# Redesigning an antibody against a putative bacterial peroxiredoxin

The target is a putative peroxiredoxin from bacteria: MAKFLFVLSRGLEDPTRATRCMQLAHIARQEGHEVSIFLVDDGVVFAKKGMAENVVAPTGDEMNTYMDFLVQGKVPFYV

The starting antibody Fv, numbered sequentially along each chain: VH: EVQLVQSGAEVKKPGESLKISCKGSGYTFTKSNIHWVRQAPGQRLEWMGSINAGNGYPAYNQKFKDRFVFSLDTSVSTAYLQISSLKAEDTAVYYCARLGSARRHYWGQGTTVTVSS VL: DIQMTQSPSSVSASVGDRVTITCSASQGIHGLLNWYQQKPGKAPKLLIYHANYLKSGVPSRFSGSGSGTDFTLTISSLQPEDFATYYCQYNYAGAKTFGGGTKLEIK

All structures and binding outcomes here are computed predictions, not measurements.

## 1. VH 58, VL 30 and VL 92

Problem: Is combining VH p.Pro58Gly with VL p.His30Leu and p.Tyr92Phe harmful or helpful?

Solution: Harmful, the prediction says, so the starting design remains the incumbent, our best so far. Originally, VL His30 makes a backbone hydrogen bond with target His26 and rests against Ile27 and Gln30. VL Tyr92 lies against target Gln23 and Ile27, while VH Pro58 is peripheral. The mutant cannot be placed reliably, leaving the cause open.

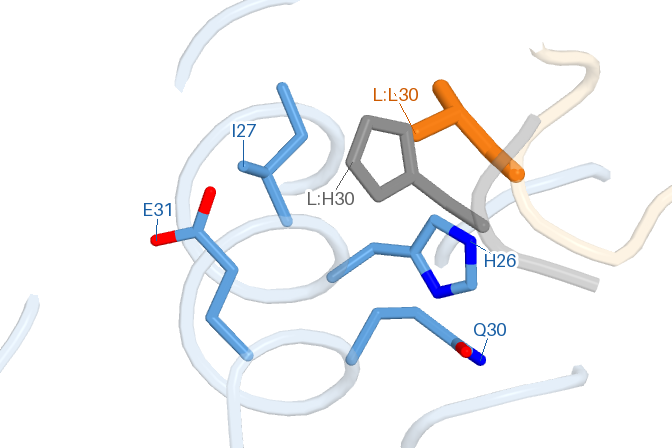
VL p.His30Leu near target His26, Ile27 and Gln30, with the old side chain gray, the new one orange and target residues blue. Throughout, dashed lines are the polar contacts of just the one model drawn; the text goes by what most predictions agree on, which may be fewer bonds.

## 2. VH 59 and VL 50

Problem: What is the net effect of VH p.Ala59Arg with VL p.His50Trp?

Solution: Essentially none on predicted binding, and the incumbent stays. VH Arg59 hydrogen-bonds to the backbone of target Thr59, where alanine simply packed. VL Trp50 still covers target Asp68 and Phe69 but lacks histidine's hydrogen bond to Gln72. Elsewhere, new bonds to target Asp68 may offset those lost to Glu62 and Tyr66.

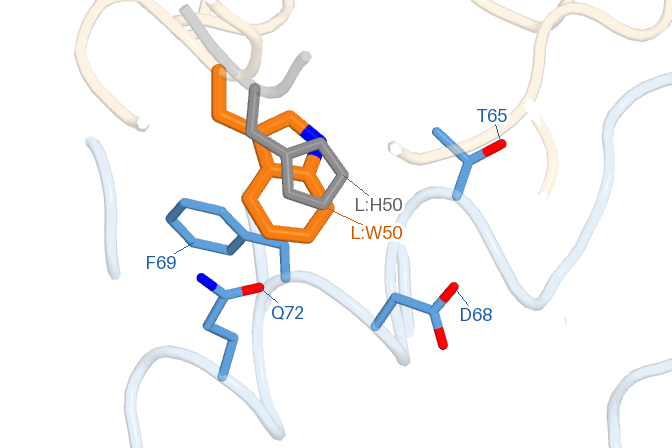
VL p.His50Trp near target Asp68, Phe69 and Gln72.

## 3. VH 54, VL 53 and VL 92

Problem: How does VH p.Gly54Arg with VL p.Tyr53Phe and p.Tyr92Thr rank against the incumbent?

Solution: Below it in predicted binding. VH Arg54 finds no lasting partner, and VL Phe53 meets target Gln72 as tyrosine did. The small VL Thr92 gives up the ring's packing against target Gln23 and Ile27, and neighbouring contacts with target Tyr66 disappear, plausibly explaining the loss.

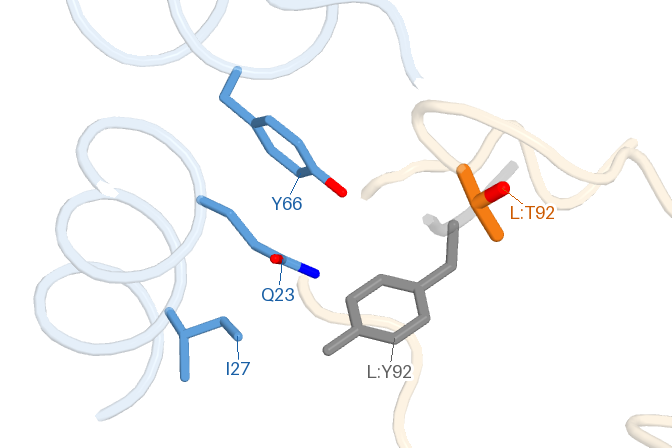
VL p.Tyr92Thr near target Gln23, Ile27 and Tyr66.

## 4. VH 33, VL 30 and VL 92

Problem: Which way does affinity move with VH p.Asn33Tyr plus VL p.His30Phe and p.Tyr92Phe?

Solution: Sharply downward, as modelled. In the incumbent, VH Asn33 touches target Val56 and hydrogen-bonds to Glu62. No dependable complex emerges to show what the new rings do. Like mutant 1, this one strips polar groups from VL 30 and 92, a possible shared cause.

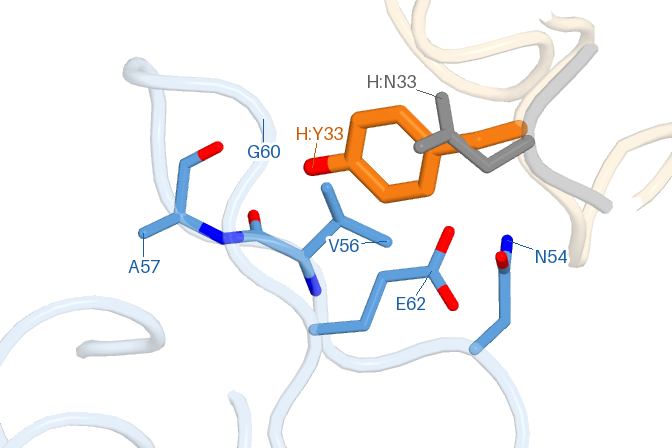
VH p.Asn33Tyr laid onto the earlier design's pose, near target Asn54, Val56 and Glu62.

## 5. VH 104 and VL 92

Problem: Does pairing VH p.Arg104Pro with VL p.Tyr92Glu hurt or help?

Solution: It is predicted to hurt. Uncharged proline cannot keep the salt bridge from VH Arg104 to target Glu53. VL Glu92 hydrogen-bonds to target Tyr66 but abandons Gln23 and Ile27. That bond apparently cannot repay the lost charge pair and aromatic packing.

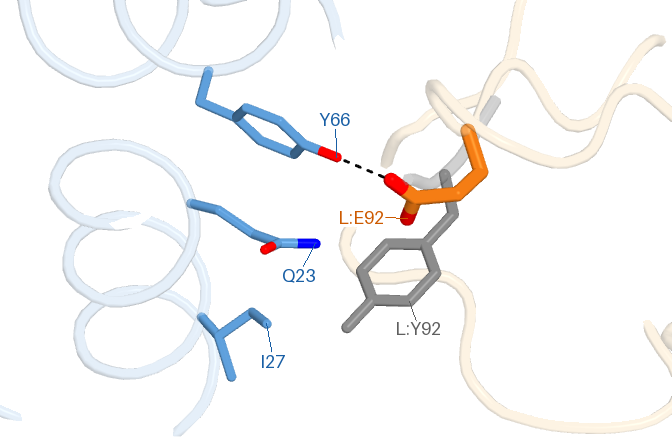
VL p.Tyr92Glu near target Gln23, Ile27 and Tyr66.

## 6. VH 59, VH 100 and VL 50

Problem: What do VH p.Ala59Phe and p.Gly100Ser with VL p.His50Tyr do to binding overall?

Solution: They bring a predicted gain, and this mutant becomes the incumbent. VH Phe59 extends alanine's contact with target Thr59 to Gly60, where the absence of a side chain leaves room for a ring. VL Tyr50 keeps packing against target Asp68 and Phe69, trading the Gln72 hydrogen bond for bonds to the backbone of Thr65 and Phe69. VH Ser100 only grazes the target, so the rings are the likelier contributors.

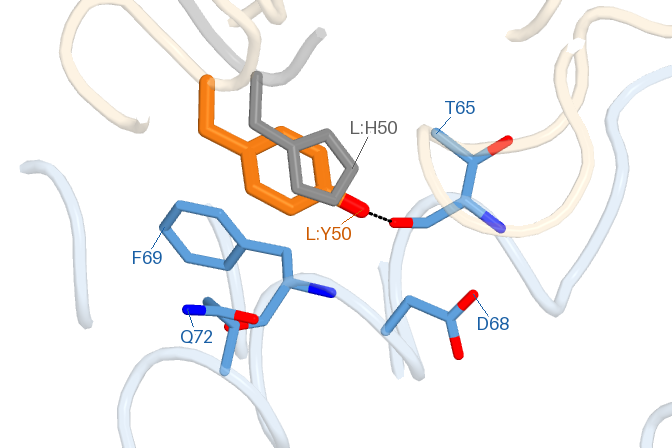
VL p.His50Tyr near target Thr65, Asp68, Phe69 and Gln72.

## 7. VL 53 and VL 91

Problem: Where does a mutant with VL p.Tyr53Arg and p.Asn91Val stand against the incumbent?

Solution: Lower, by prediction. VL Arg53 replaces ring packing on target Gln72 with a hydrogen bond and reaches Phe69. VL Val91, like asparagine, only brushes target Thr65. VL Tyr50 loses contact with target Asp68, but the contacts do not clearly explain the decline.

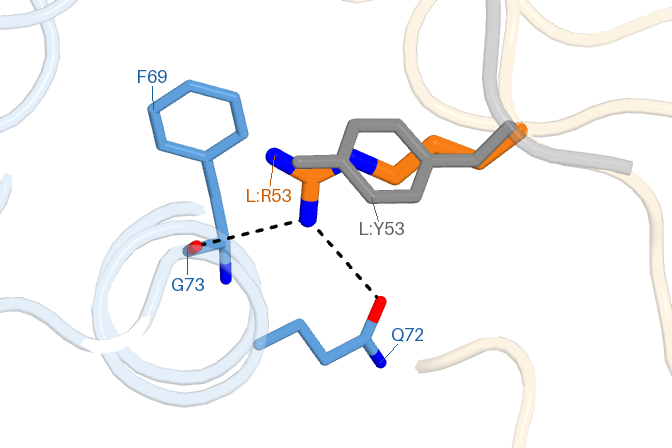
VL p.Tyr53Arg near target Phe69 and Gln72.

## 8. VH 59 and VL 31

Problem: Where does affinity go with VH p.Phe59Ile and VL p.Gly31Glu?

Solution: Far down in the prediction, with no trustworthy pose. Branched isoleucine replaces the flat VH ring lying on target Thr59 and Gly60. Glutamate adds bulk and charge where VL Gly31 skims target Gln30. Either could be responsible.

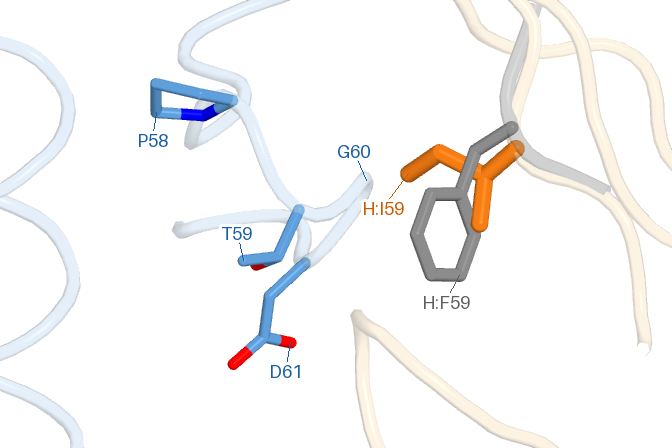
VH p.Phe59Ile laid onto the earlier design's pose, near target Thr59 and Gly60.

## 9. VH 32, VH 104 and VL 50

Problem: Are VH p.Ser32Asp and p.Arg104Leu with VL p.Tyr50Ile harmful or helpful?

Solution: Harmful, according to the prediction. VL Ile50 still touches target Asp68 and Phe69 but has no hydroxyl for the backbone bonds. VH Leu104 touches target Glu53 without pairing charges, although VH Arg103 takes over that salt bridge. VH Asp32, like serine, stays marginal, but brings a negative charge near target Glu53.

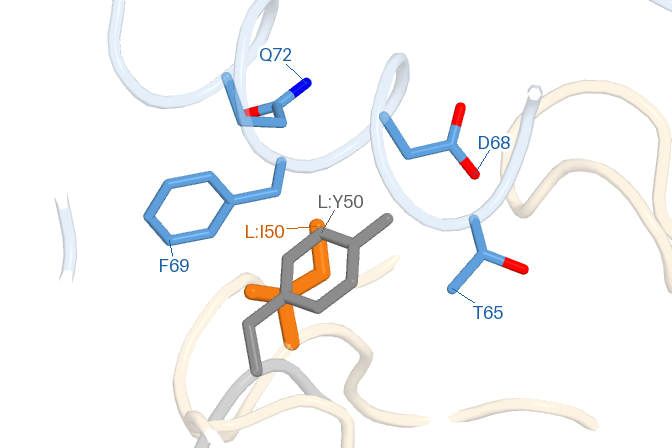
VL p.Tyr50Ile near target Thr65, Asp68 and Phe69.

## 10. VH 31 and VH 33

Problem: What is the net result of VH p.Lys31Gly and p.Asn33Phe?

Solution: A loss in predicted binding. VH Phe33 packs against target Asn54, Val56 and Glu62, which asparagine only grazes in this incumbent, so more contact is not automatically better. Perhaps the ring suits this largely polar loop poorly, or removing VH Lys31 costs a helpful charge near target Glu53.

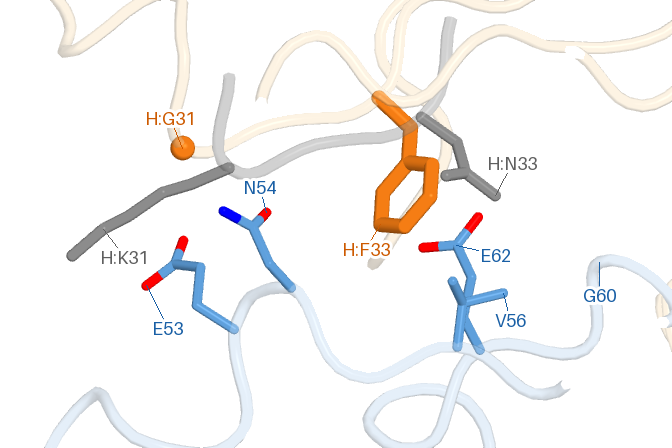
VH p.Asn33Phe and p.Lys31Gly near target Glu53, Asn54, Val56 and Glu62.

## 11. VH 54, VL 50 and VL 94

Problem: How does VH p.Gly54Ala with VL p.Tyr50Trp and p.Gly94Arg compare with the incumbent?

Solution: It falls far below in predicted binding and has no reliable placement. The changes remove the VL Tyr50 hydroxyl and enlarge two glycines: VH Gly54, beside target Asn54, and VL Gly94, which makes a backbone hydrogen bond with target Asp61. Mutants 2 and 3 accommodate VL Trp50 and a larger VH 54, so suspicion falls on VL 94.

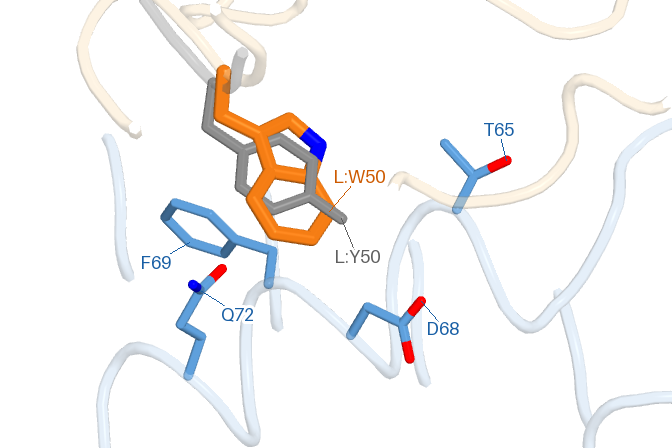
VL p.Tyr50Trp near target Thr65, Asp68 and Phe69.

## 12. VL 30 and VL 94

Problem: In which direction do VL p.His30Lys and p.Gly94Asn push affinity?

Solution: Steeply downward, in the model, and the binding arrangement becomes uncertain. Flexible lysine replaces the VL ring resting on target Ile27, and the glycine bonded to target Asp61 again acquires a side chain. VL 94 may need glycine's small size or backbone freedom, though neither mutant isolates it.

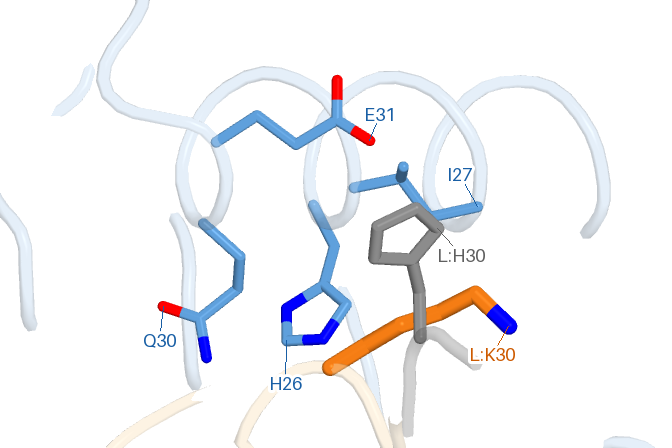
VL p.His30Lys near target His26, Ile27 and Gln30.

## 13. VH 100 and VL 30

Problem: Is VH p.Ser100Gly with VL p.His30Tyr a hindrance or a help?

Solution: A predicted help, giving a new incumbent. VH 100 returns to glycine, shedding only faint contacts with target Glu62 and Thr65. Where histidine touched just target Ile27, VL Tyr30 packs against Ile27 and Gln30 and makes backbone hydrogen bonds with His26 and Gln30. A larger ring with a polar tip seems to suit this partly greasy, partly polar helix face.

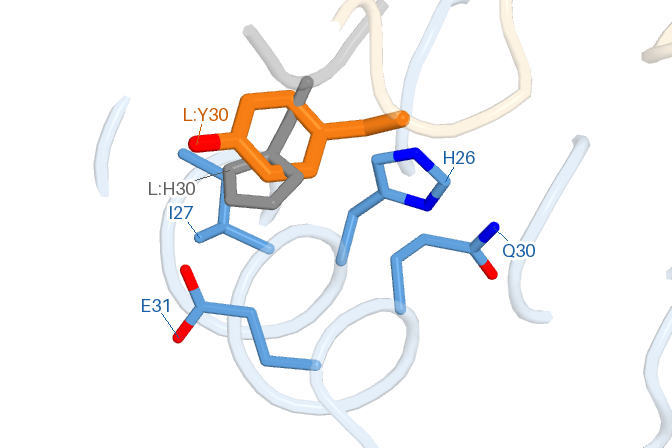
VL p.His30Tyr near target His26, Ile27 and Gln30, with the old binder laid onto the new pose.

## 14. VH 59, VL 93 and VL 95

Problem: On balance, what follows from VH p.Phe59Tyr with VL p.Ala93Asn and p.Ala95Ser?

Solution: A gain in computed binding, and all three changes enter the incumbent. VH Tyr59 preserves the packing on target Thr59 and Gly60. VL Asn93 keeps alanine's backbone bond with target Tyr66 and adds a hydrogen bond to Gln23, a natural pairing of amides that may explain the gain. VL 95 makes no persistent contact before or after.

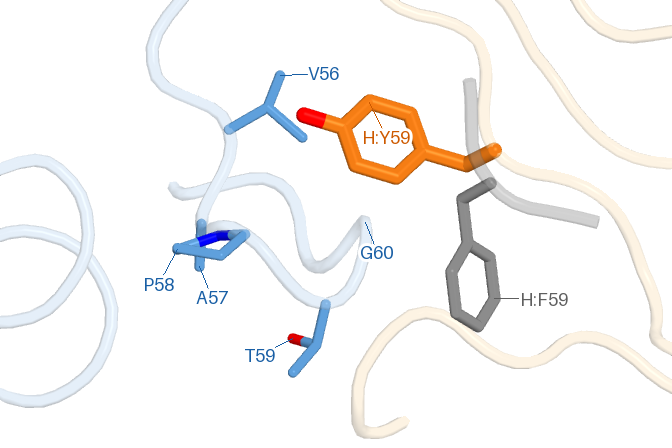
VH p.Phe59Tyr near target Thr59 and Gly60.

## 15. VH 52, VH 59 and VL 30

Problem: Where do VH p.Asn52Asp and p.Tyr59Ala with VL p.Tyr30His place a mutant?

Solution: Below the incumbent in predicted binding. VH Asp52 retains a hydrogen bond to target Asn54 but loses the one to its backbone, perhaps because aspartate lacks asparagine's donor group. VH Ala59 hardly reaches target Thr59 and Gly60, and VL His30 lets go of target Gln30. These reversions are consistent with both larger rings being useful.

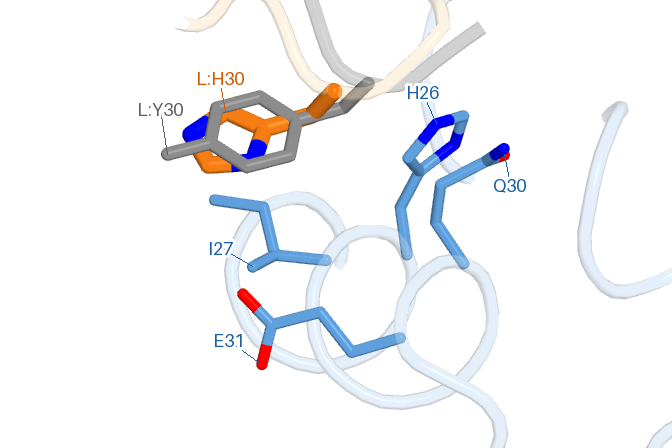
VL p.Tyr30His near target His26, Ile27 and Gln30.

## 16. VH 32, VL 50 and VL 91

Problem: Which way does affinity shift with VH p.Ser32Gly plus VL p.Tyr50Phe and p.Asn91His?

Solution: Downward, as computed. Two marginal positions engage: VH Gly32 bonds to the backbone of target Glu53, and VL His91 hydrogen-bonds to target Asp61 and Tyr66. However, VL Phe50, lacking the hydroxyl, loses its bonds to target Thr65 and Phe69. Bonds from VH Asn52 to target Asn54 and VL Asn93 to target Tyr66 also vanish. The losses apparently outweigh the gains.

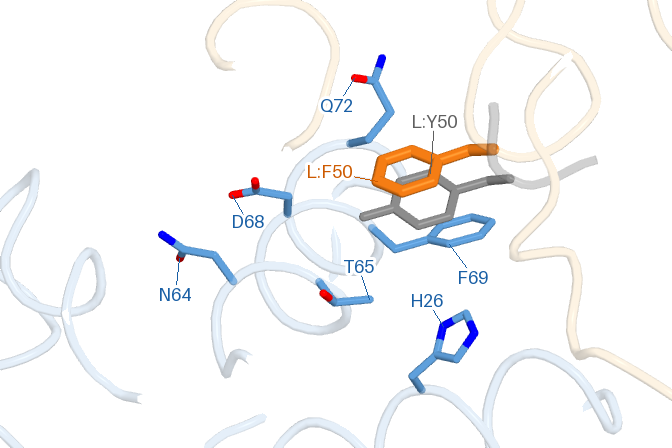
VL p.Tyr50Phe near target Thr65, Asp68, Phe69 and Gln72.

## 17. VH 59, VL 49 and VL 50

Problem: Does VH p.Tyr59His with VL p.Tyr49Trp and p.Tyr50Leu harm or help?

Solution: The prediction points to harm. VH His59 trades packing on target Thr59 for Val56 and bonds to the backbone of Pro58 and Gly60. VL Trp49, in the framework, still touches target Gln72 but loses the hydrogen bond. VL Leu50 keeps only target Phe69 from tyrosine's broad footprint, a likely cost.

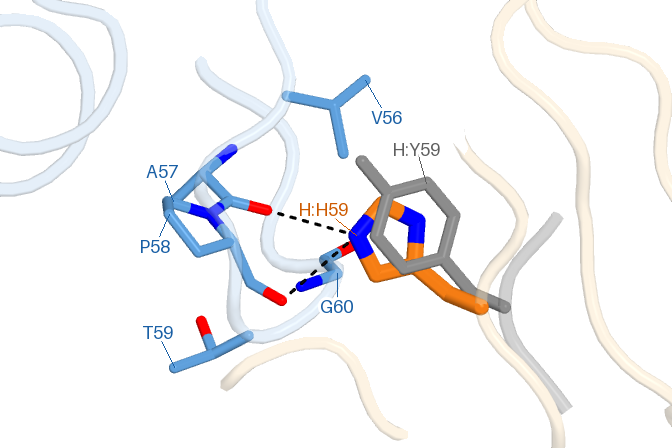
VH p.Tyr59His near target Val56, Pro58, Thr59 and Gly60.

## What this target wants

Mutant 14 is the best overall, with a confidently modelled interface and far better predicted binding than the start. It carries VH p.Ala59Tyr and VL p.His30Tyr, p.His50Tyr, p.Ala93Asn and p.Ala95Ser.

Its sequence: VH: EVQLVQSGAEVKKPGESLKISCKGSGYTFTKSNIHWVRQAPGQRLEWMGSINAGNGYPYYNQKFKDRFVFSLDTSVSTAYLQISSLKAEDTAVYYCARLGSARRHYWGQGTTVTVSS VL: DIQMTQSPSSVSASVGDRVTITCSASQGIYGLLNWYQQKPGKAPKLLIYYANYLKSGVPSRFSGSGSGTDFTLTISSLQPEDFATYYCQYNYNGSKTFGGGTKLEIK

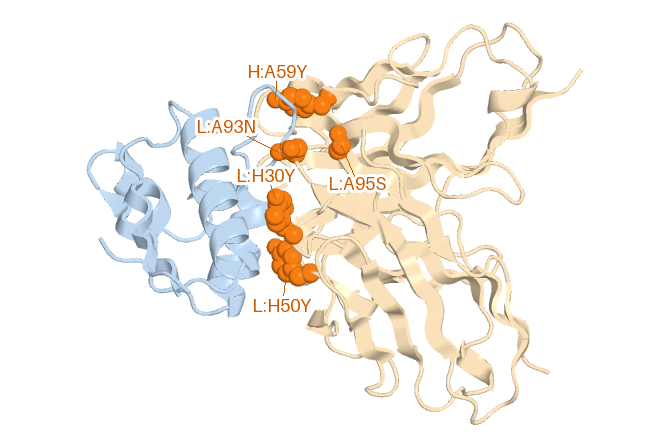
The final complex, with the target pale blue, the binder pale orange and side chains that differ from the start as orange spheres.

The predictions favor rings at three sites: tyrosine at VL 30 against target His26, Ile27 and Gln30; tyrosine at VL 50, combining packing on target Asp68 and Phe69 with backbone bonds; and tyrosine or phenylalanine at VH 59 over target Thr59 and Gly60.

Around these, they favor polar partners: VH Arg104 for target Glu53 and Asp68, VH His35 for Glu62, VH Ser101 for Asp68, VH Asn52 for Asn54, VL Asn93 for Gln23 and VL Tyr49 for Gln72.

They disfavor side chains at VL Gly94, rings at VH 33, aliphatic residues at VL 50, and replacing VL Tyr92 or VH Arg104. Since every mutant combines changes, each single-position preference remains an inference.